A binder for this bacterial HEAT repeat domain-containing protein had to solve a problem of mixed chemistry. The site combined helices, bearing both hydrophobic and basic side chains, with proline-containing loops. Covering nonpolar surface is generally favorable, but any polar group covered along with it needs a partner to replace the water it loses.

The target sequence was: MAMNLDLWIERLRHEDAMTCEEAYHGERPTGPDVLPRLIAELHTSPDGFTRGKFIELLGEMGDASVVPVLIRELNHPEHVARQWAVTALEQLGIPEGVAAATRHRALHPEDG

The starting antibody Fv was: VH: EVKLHQSGAELVNPGASVKISCKAPGYTFTDEYIEWVKQRPGHGLEWIGEIYPGNGFTNYNEKFKDKATFTADTSSNTAYMQLSSLTSDDSAVYYCAKDKFLYWGQGTTVTVSS VL: DIELTQSPSSMYASLGERVTITCKASQDVFGILNWFQQKPGKSPKTLIYHASKLHDGVPSRFSGSGSGQDYSLIISSLEFEDMGIYYCLQDVMLPVTFGGGTKLELK

Folding the sequences together gives this model.
């Protein structure tokens, strides 16, 4: 049974950490709408940990098409989002993305 | 309703600089980027870059990194774009926008005399 | 950079006609695509964001659809006030890029 996309997103955004972790580690929705939805949620998310969760998911999905989206996050105004983006690009493992993450670390040591 | 008010039209000499302002409502000024866009007939619309007034972080289109400089003053809820070393190619209408381009300023016409 | 190609570059339409304008992206923009209208001498007015969401205050005759690289703006029944130039923009990847515009004129 496919997990409902809207419900999954709602649980990922839940203030209760256990609910979020259960959604993150549990059954994930499938289909052509999942990736655009995650990117839309990233595009409208507030800064910090909420945004970081969606960045982390994009890095895990193994889809090379999101490399430019994650590279854009290296230009986010908050350093926490930039740190998540470096990690996500490295996890995704696509050569262009890994190179961008490496360059970012060299140019912006303050992002840690 | 978000209203963005830009400074008035400028007529300037080549080689000079100009500073365009964009005033936004204070309640959202620090929460999203202020975007800057150039429009010329025959060249369409071009993104110049953006500034995040909350901490001053900027992203520039590589094409404009040596032309435009962004600043923001949170006490007056006003973002600024300075254009330097003006040439006739800089004659254009310049817009600010906010909240991921949901709201646009009225535009500022810059004319560089020949 | 993501190139956005609008079609047609200009068109004529009659009042009450259904109008469709398209925007093709050079790569997937994941539905992060806006439509805005600009009338001569006026500032842009955003109509649609995230491909299909109607911005506040925009008449319901406007709608948007599409996914991946292919997007459409639809005016269900053209009104005189709808004359102007329509642009798409993508805000998913830097630099932000715009379509070349579609000029809509009364037939």
């Amino acid at each position: 049974m496919a997990m409902n996309l809207d419900l999954w997103i709602e649980r990922l955004r839940h203030e209760d950490a256990m609910t979020c972790e259960e959604a993150y580690h549990g059954e994930r929705p499938t289909g052509p709408d999942v990736l655009p939805r995650l990117i839309a949620e990233l595009h409208t998310s507030p800064d910090g940990f909420t945004r970081g969760k969606f960045i982390e998911l994009l890095g895990e999905m193994g889809d090379a098409s999101v490399v430019p989206v994650l590279i854009r996050e290296l230009n986010h105004p908050e350093h926490v989002a930039r740190q998540w983006a470096v990690t996500a690009l490295e996890q995704l493992g696509i050569p262009e993305g890994v190179a961008a993450a490496t360059r970012h670390r060299a140019l912006h040591p303050e992002d840690g | 309703e978000v209203k963005l008010h830009q400074s008035g039209a400028e007529l300037v000499n080549p080689g000079a600089s100009v500073k365009i302002s964009c005033k936004a409502p204070g309640y959202t000024f620090t929460d999203e980027y202020i975007e800057w866009v150039k429009q010329r007939p025959g060249h369409g619309l071009e993104w110049i870059g953006e500034i995040y007034p909350g901490n001053g972080f900027t992203n520039y289109n590589e094409k404009f990194k040596d032309k435009a400089t962004f600043t923001a003053d949170t006490s007056s809820n006003t973002a600024y774009m300075q254009l330097s070393s003006l040439t006739s190619d800089d004659s254009a209408v310049y817009y600010c926008a906010k909240d991921k381009f949901l709201y646009w300023g009225q535009g500022t016409t810059v004319t560089v005399s020949s | 950079d993501i190139e956005l190609t609008q079609s047609p570059s200009s068109m004529y339409a009659s009042l009450g006609e259904r109008v469709t304008i398209t925007c093709k992206a050079s790569q997937d923009v994941f539905g992060i695509l806006n439509w805005f209208q600009q009338k001569p001498g006026k500032s842009p007015k955003t109509l649609i964001y995230h491909a299909s969401k109607l911005h506040d205050g925009v008449p319901s005759r406007f709608s948007g659809s599409g996914s991946g690289q292919d997007y459409s703006l639809i005016i269900s029944s053209l009104e005189f006030e709808d004359m102007g130039i329509y642009y798409c923009l993508q805000d998913v990847m830097l630099p932000v890029t715009f379509g070349g515009g579609t000029k809509l004129e009364l037939k």

Numbering runs sequentially along each chain rather than by an antibody scheme, and binder residues are marked heavy or light. All structures were computed, and each change in binding is a prediction rather than a measurement. Every design was built on the running best and compared with it, beginning with the starting Fv.

The first design examined heavy F57N, and predicted binding was diminished by it. In CDR-H2, the phenylalanine had rested against target N75, H76, P77 and R82. The asparagine hydrogen-bonded to the N75 backbone and still met P77, but heavy N59 and light L94 lost their contacts with N75. In this setting, the new bond apparently did not repay those losses.

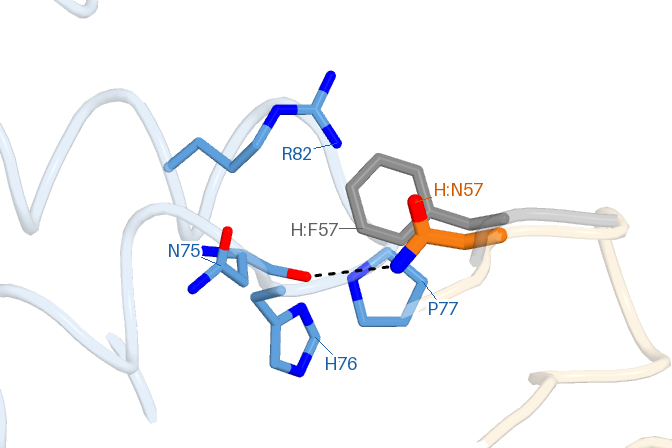
Heavy F57N beside target N75, H76, P77 and R82, with the old side chain gray, the new one orange and the target blue. Here and below, any dashes link polar atoms that lie close in one sampled model; the discussion ignores those that don't recur across predictions.

Heavy D31N/K100N, set against the running best, was computed to be about equivalent. Heavy N31, in CDR-H1, just grazed target P46, while heavy N100, in CDR-H3, touched target H43 without the lysine's hydrogen bond to its backbone. Light F30 and V92 gained contacts with target V66 and R72, respectively, but several at target N75 disappeared. Gains and losses may have cancelled, and the pair was not kept.

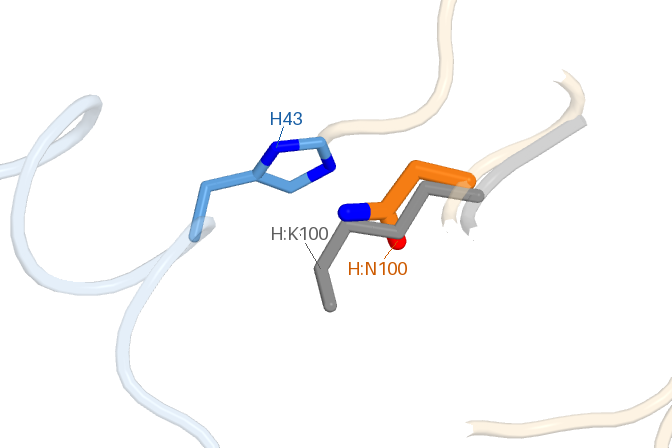
Heavy K100N beside target H43.

One would expect the heavy Y52N/light D91F variant to bind far more weakly than the running best. Heavy Y52 had lain against target P77, and light D91, in CDR-L3, had hydrogen-bonded to target H43 and R72 and formed a salt bridge with the latter. The variant could not be placed reliably on the target. Leaving an arginine without its carboxylate is a plausible cause, although the tyrosine ring was removed too.

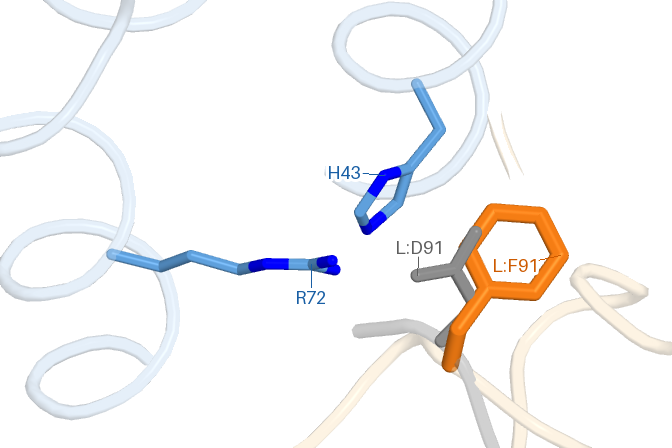
Light D91F beside target H43 and R72.

The next design carried heavy F57M/light D91Y, and modelled binding was greatly diminished. No dependable binding geometry emerged. Methionine lacks the flat face that heavy F57 had offered the target's N75–P77 stretch, and tyrosine, despite its hydroxyl, cannot supply a negative charge to target R72.

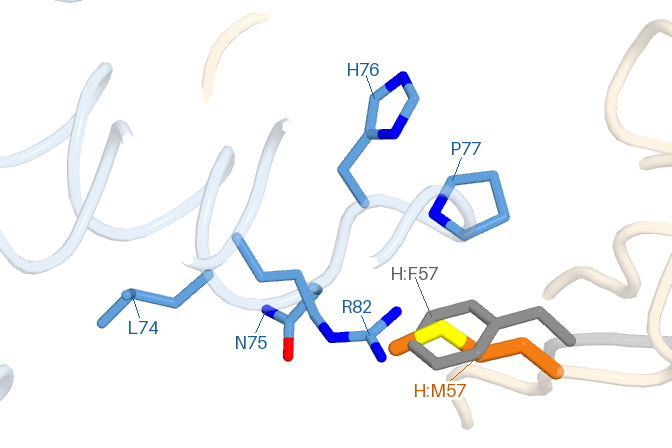
Heavy F57M beside target L74, N75, H76, P77 and R82.

For heavy E50I/light M93I, the prediction was far worse than for the running best. Heavy E50, in CDR-H2, had been in marginal contact with target R72, and light M93, in CDR-L3, had leaned on target P68. The new contacts could not be determined. Either losing an acid near the arginine or introducing a rigid, beta-branched side chain beside the proline could have been responsible.

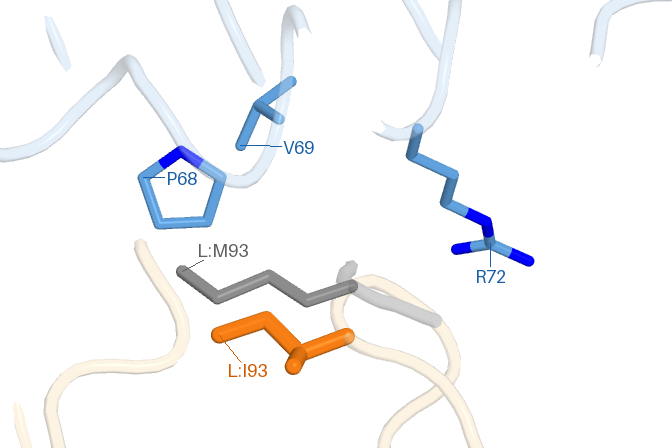
Light M93I beside target P68, V69 and R72.

The light F30L/M93L variant would be expected to bind much more weakly. Light F30, in CDR-L1, had covered a largely hydrophobic patch of target L35, I39, S65 and V69, and a smaller leucine might cover it poorly. The complex was too uncertain to show this, and the design alone could not separate that effect from the change near target P68.

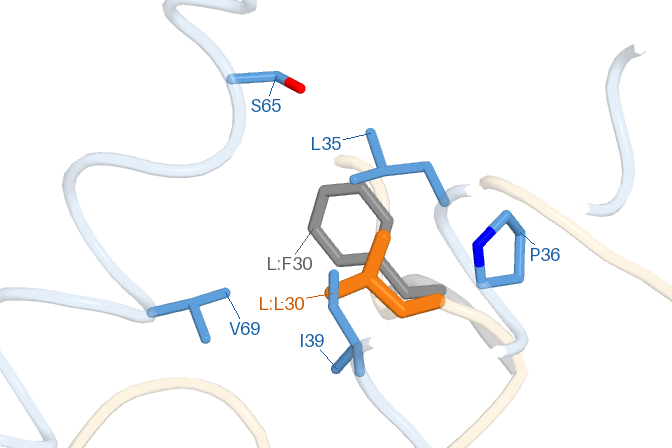
Light F30L, laid onto the earlier design's pose, beside target L35, P36, I39, S65 and V69.

Heavy Y52R/light D91M was examined next, and computed binding fell sharply, with no trustworthy placement. A flexible cation replaced the ring against target P77, and a neutral chain replaced the partner of target R72. Three different replacements of light D91 had now accompanied large losses, suggesting that the aspartate mattered, though none was tested alone.

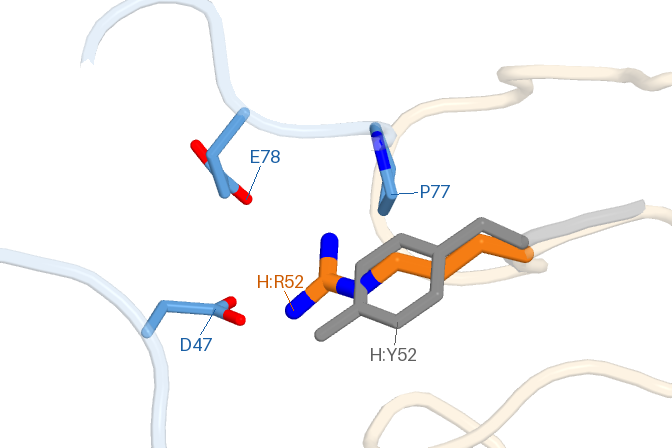
Heavy Y52R, laid onto the earlier design's pose, with target D47, P77 and E78.

Light G31S, against the running best, was predicted to be worse. Neither residue at this CDR-L1 position made lasting contact with the target, yet the backbone hydrogen bond from light D91 to target R72 vanished. Glycine allows backbone angles that other residues resist, so serine may have disturbed the loop and its neighbors.

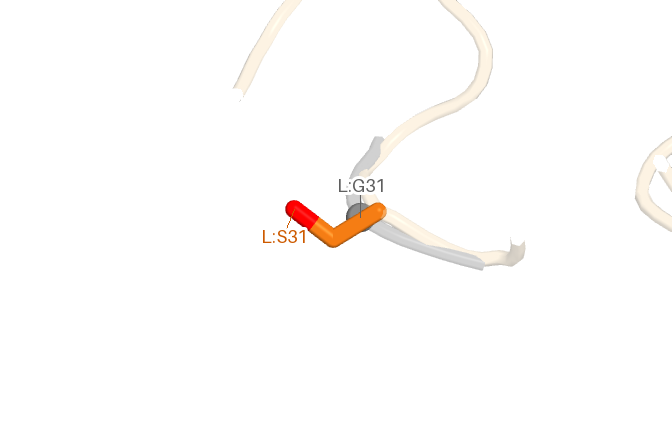
Light G31S, with no target residue close enough to be drawn.

One would expect heavy D31N/Y33L to bind more tightly, and it became the running best. In CDR-H1, heavy Y33 had hydrogen-bonded to the target N75 backbone and touched P77; the leucine only brushed target R72, and heavy N31 had no stable contact. Heavy Y52 now extended across target N75 and H76. Heavy N55 exchanged its hydrogen bond to target P77 for a packing contact, and heavy F57 withdrew from H76 and P77. A smaller side chain may have let CDR-H2 settle differently, but the credit belongs to the pair.

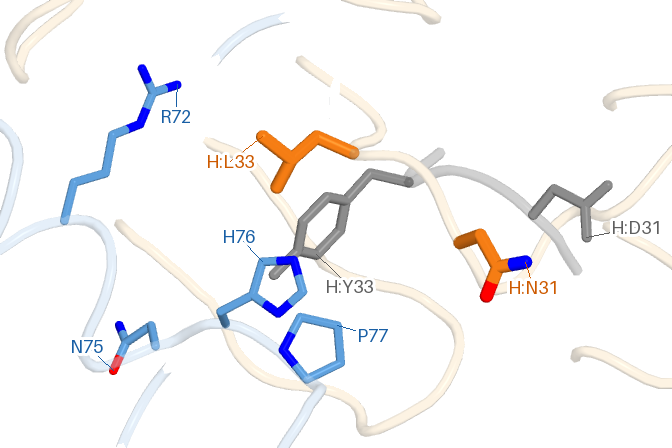
Heavy Y33L and D31N, shown with target R72, N75, H76 and P77.

The following design introduced heavy E32L/light V92H, which greatly diminished predicted binding and left the complex poorly defined. Heavy E32 had made no persistent contact, while light V92 had sat at the edge of target I39, V69 and R72. A larger, polar histidine may have fitted badly there, though an indirect effect of heavy L32 remained possible.

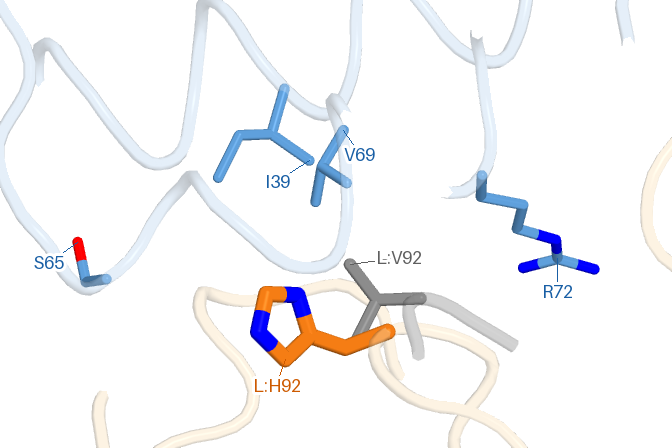
Light V92H beside target I39, S65, V69 and R72.

Heavy F57N/light V29I was computed to be better than the running best, and replaced it. By now heavy F57 touched only target N75 and R82; the asparagine stayed against N75 and hydrogen-bonded to its backbone. Light position 29, in CDR-L1, remained off the interface. Heavy F57N had been unfavorable in the starting Fv, so perhaps the ring now had less to lose, or perhaps light I29 helped indirectly.

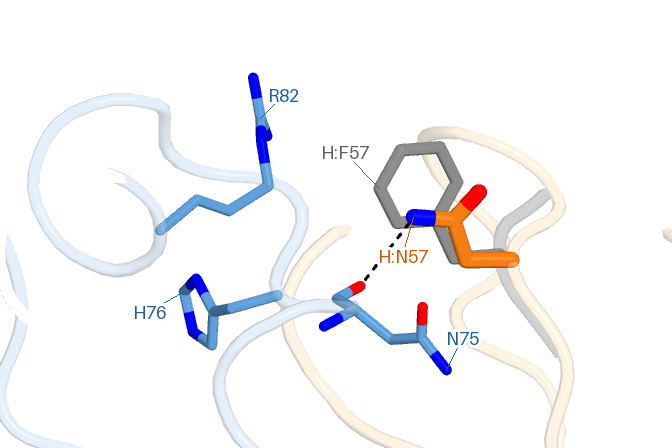
Heavy F57N beside target N75, H76 and R82.

The heavy K100N variant would be expected to bind more tightly, and it was carried forward. The lysine had touched target H43 and hydrogen-bonded to S45; the shorter asparagine bonded to the H43 backbone. Heavy N31 reached target P46, and heavy N55 gained hydrogen bonds to the backbone of target N75 and H76, while light I32 and H50 released target H43. That backbone bond from heavy N100 had been absent in the earlier heavy D31N/K100N design, so the benefit probably depended on the surrounding residues.

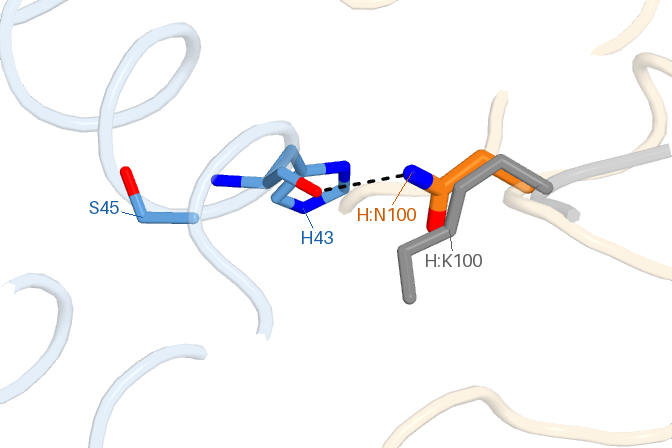
Heavy K100N beside target H43 and S45.

Light V92W was then examined, and modelled binding was greatly diminished by it. Tryptophan lay against target I39, S65, V66 and V69, a broader contact than valine had made. However, light F30 lost target I39, light I32 lost target A40, and heavy N100 lost its hydrogen bond to target H43. Light K53 also approached the like-charged target R37. The bulky ring seems to have gained its own contacts by displacing more useful ones.

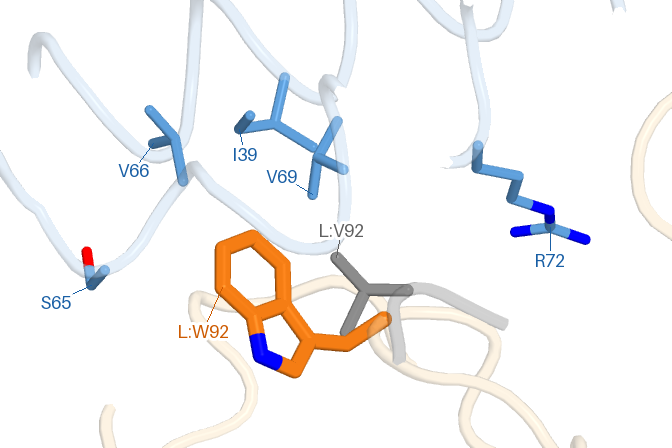
Light V92W beside target I39, S65, V66, V69 and R72.

Compared with the running best, heavy Y52F/light L94F was predicted to be far worse, and no credible arrangement was found. Heavy Y52 had spanned target N75, H76 and P77, and light L94, in CDR-L3, had lain along target R72. Phenylalanine might have crowded the arginine, or the tyrosine hydroxyl might have mattered in a way its contacts did not reveal.

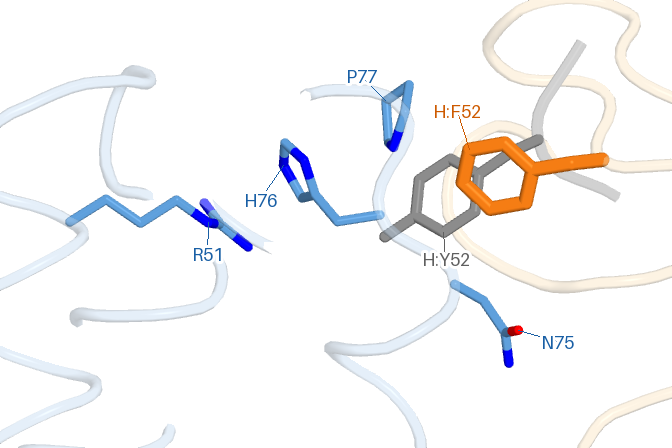
Heavy Y52F beside target R51, N75, H76 and P77.

One would expect the light H55N variant to bind about as tightly as the running best. Neither side chain at this CDR-L2 position engaged the target consistently, which fits a neutral result. The mutation was not retained.

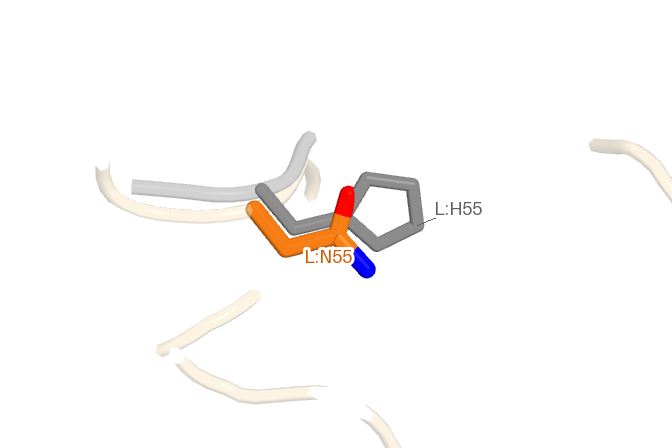
Light H55N, with no target residue close enough to be drawn.

Light M93L was examined on its own, and predicted binding was enhanced, making it the running best. Both side chains rested on target P68, so the contacts did not explain the gain; leucine may simply fit with less flexibility to lose. In hindsight, light F30L was the likelier liability in the earlier light F30L/M93L pair, although the backgrounds differed.

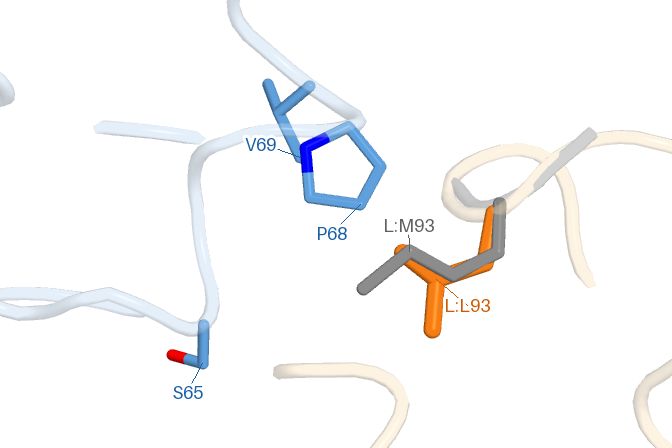
Light M93L beside target S65, P68 and V69.

The best design overall combined heavy D31N/Y33L/F57N/K100N with light V29I/M93L. It had a well-defined modelled interface and was predicted to bind far better than the starting Fv.

Its sequence was: VH: EVKLHQSGAELVNPGASVKISCKAPGYTFTNELIEWVKQRPGHGLEWIGEIYPGNGNTNYNEKFKDKATFTADTSSNTAYMQLSSLTSDDSAVYYCAKDNFLYWGQGTTVTVSS VL: DIELTQSPSSMYASLGERVTITCKASQDIFGILNWFQQKPGKSPKTLIYHASKLHDGVPSRFSGSGSGQDYSLIISSLEFEDMGIYYCLQDVLLPVTFGGGTKLELK

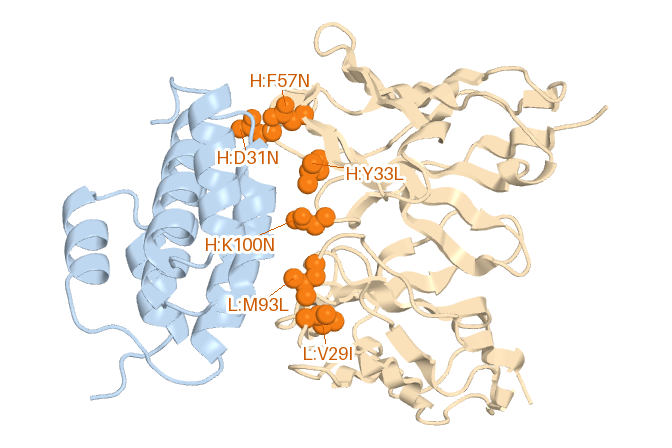
The final complex, with the target pale blue, the binder pale orange and side chains that differ from the start as orange spheres.

The predictions favored a division of labor. On the helices, they favored hydrophobic side chains: aromatic light F30 over target L35, P36, I39 and S65, light I32 against target I39 and A40, and leucines at light 93 and 94 against target P68 and R72. Around R72 they favored acids, with light D91, heavy E35 and heavy E50 all forming salt bridges in the final model.

Along the loops and helix ends, they favored small amides. Heavy N55, N57 and N59 hydrogen-bonded around target N75, heavy N100 to the target H43 backbone, and heavy N31 to target P46 and E78, while heavy Y52 supplied an aromatic face across target N75–P77. The asparagines at heavy 57 and 100 appeared in improved designs only once heavy Y33L was present.

The predictions argued against bulk at light 92 and against replacing the glycine at light 31. Less certainly, because the evidence came from paired mutations, they also argued against removing the acids near target R72, shrinking light F30, enlarging light L94 or replacing heavy Y52.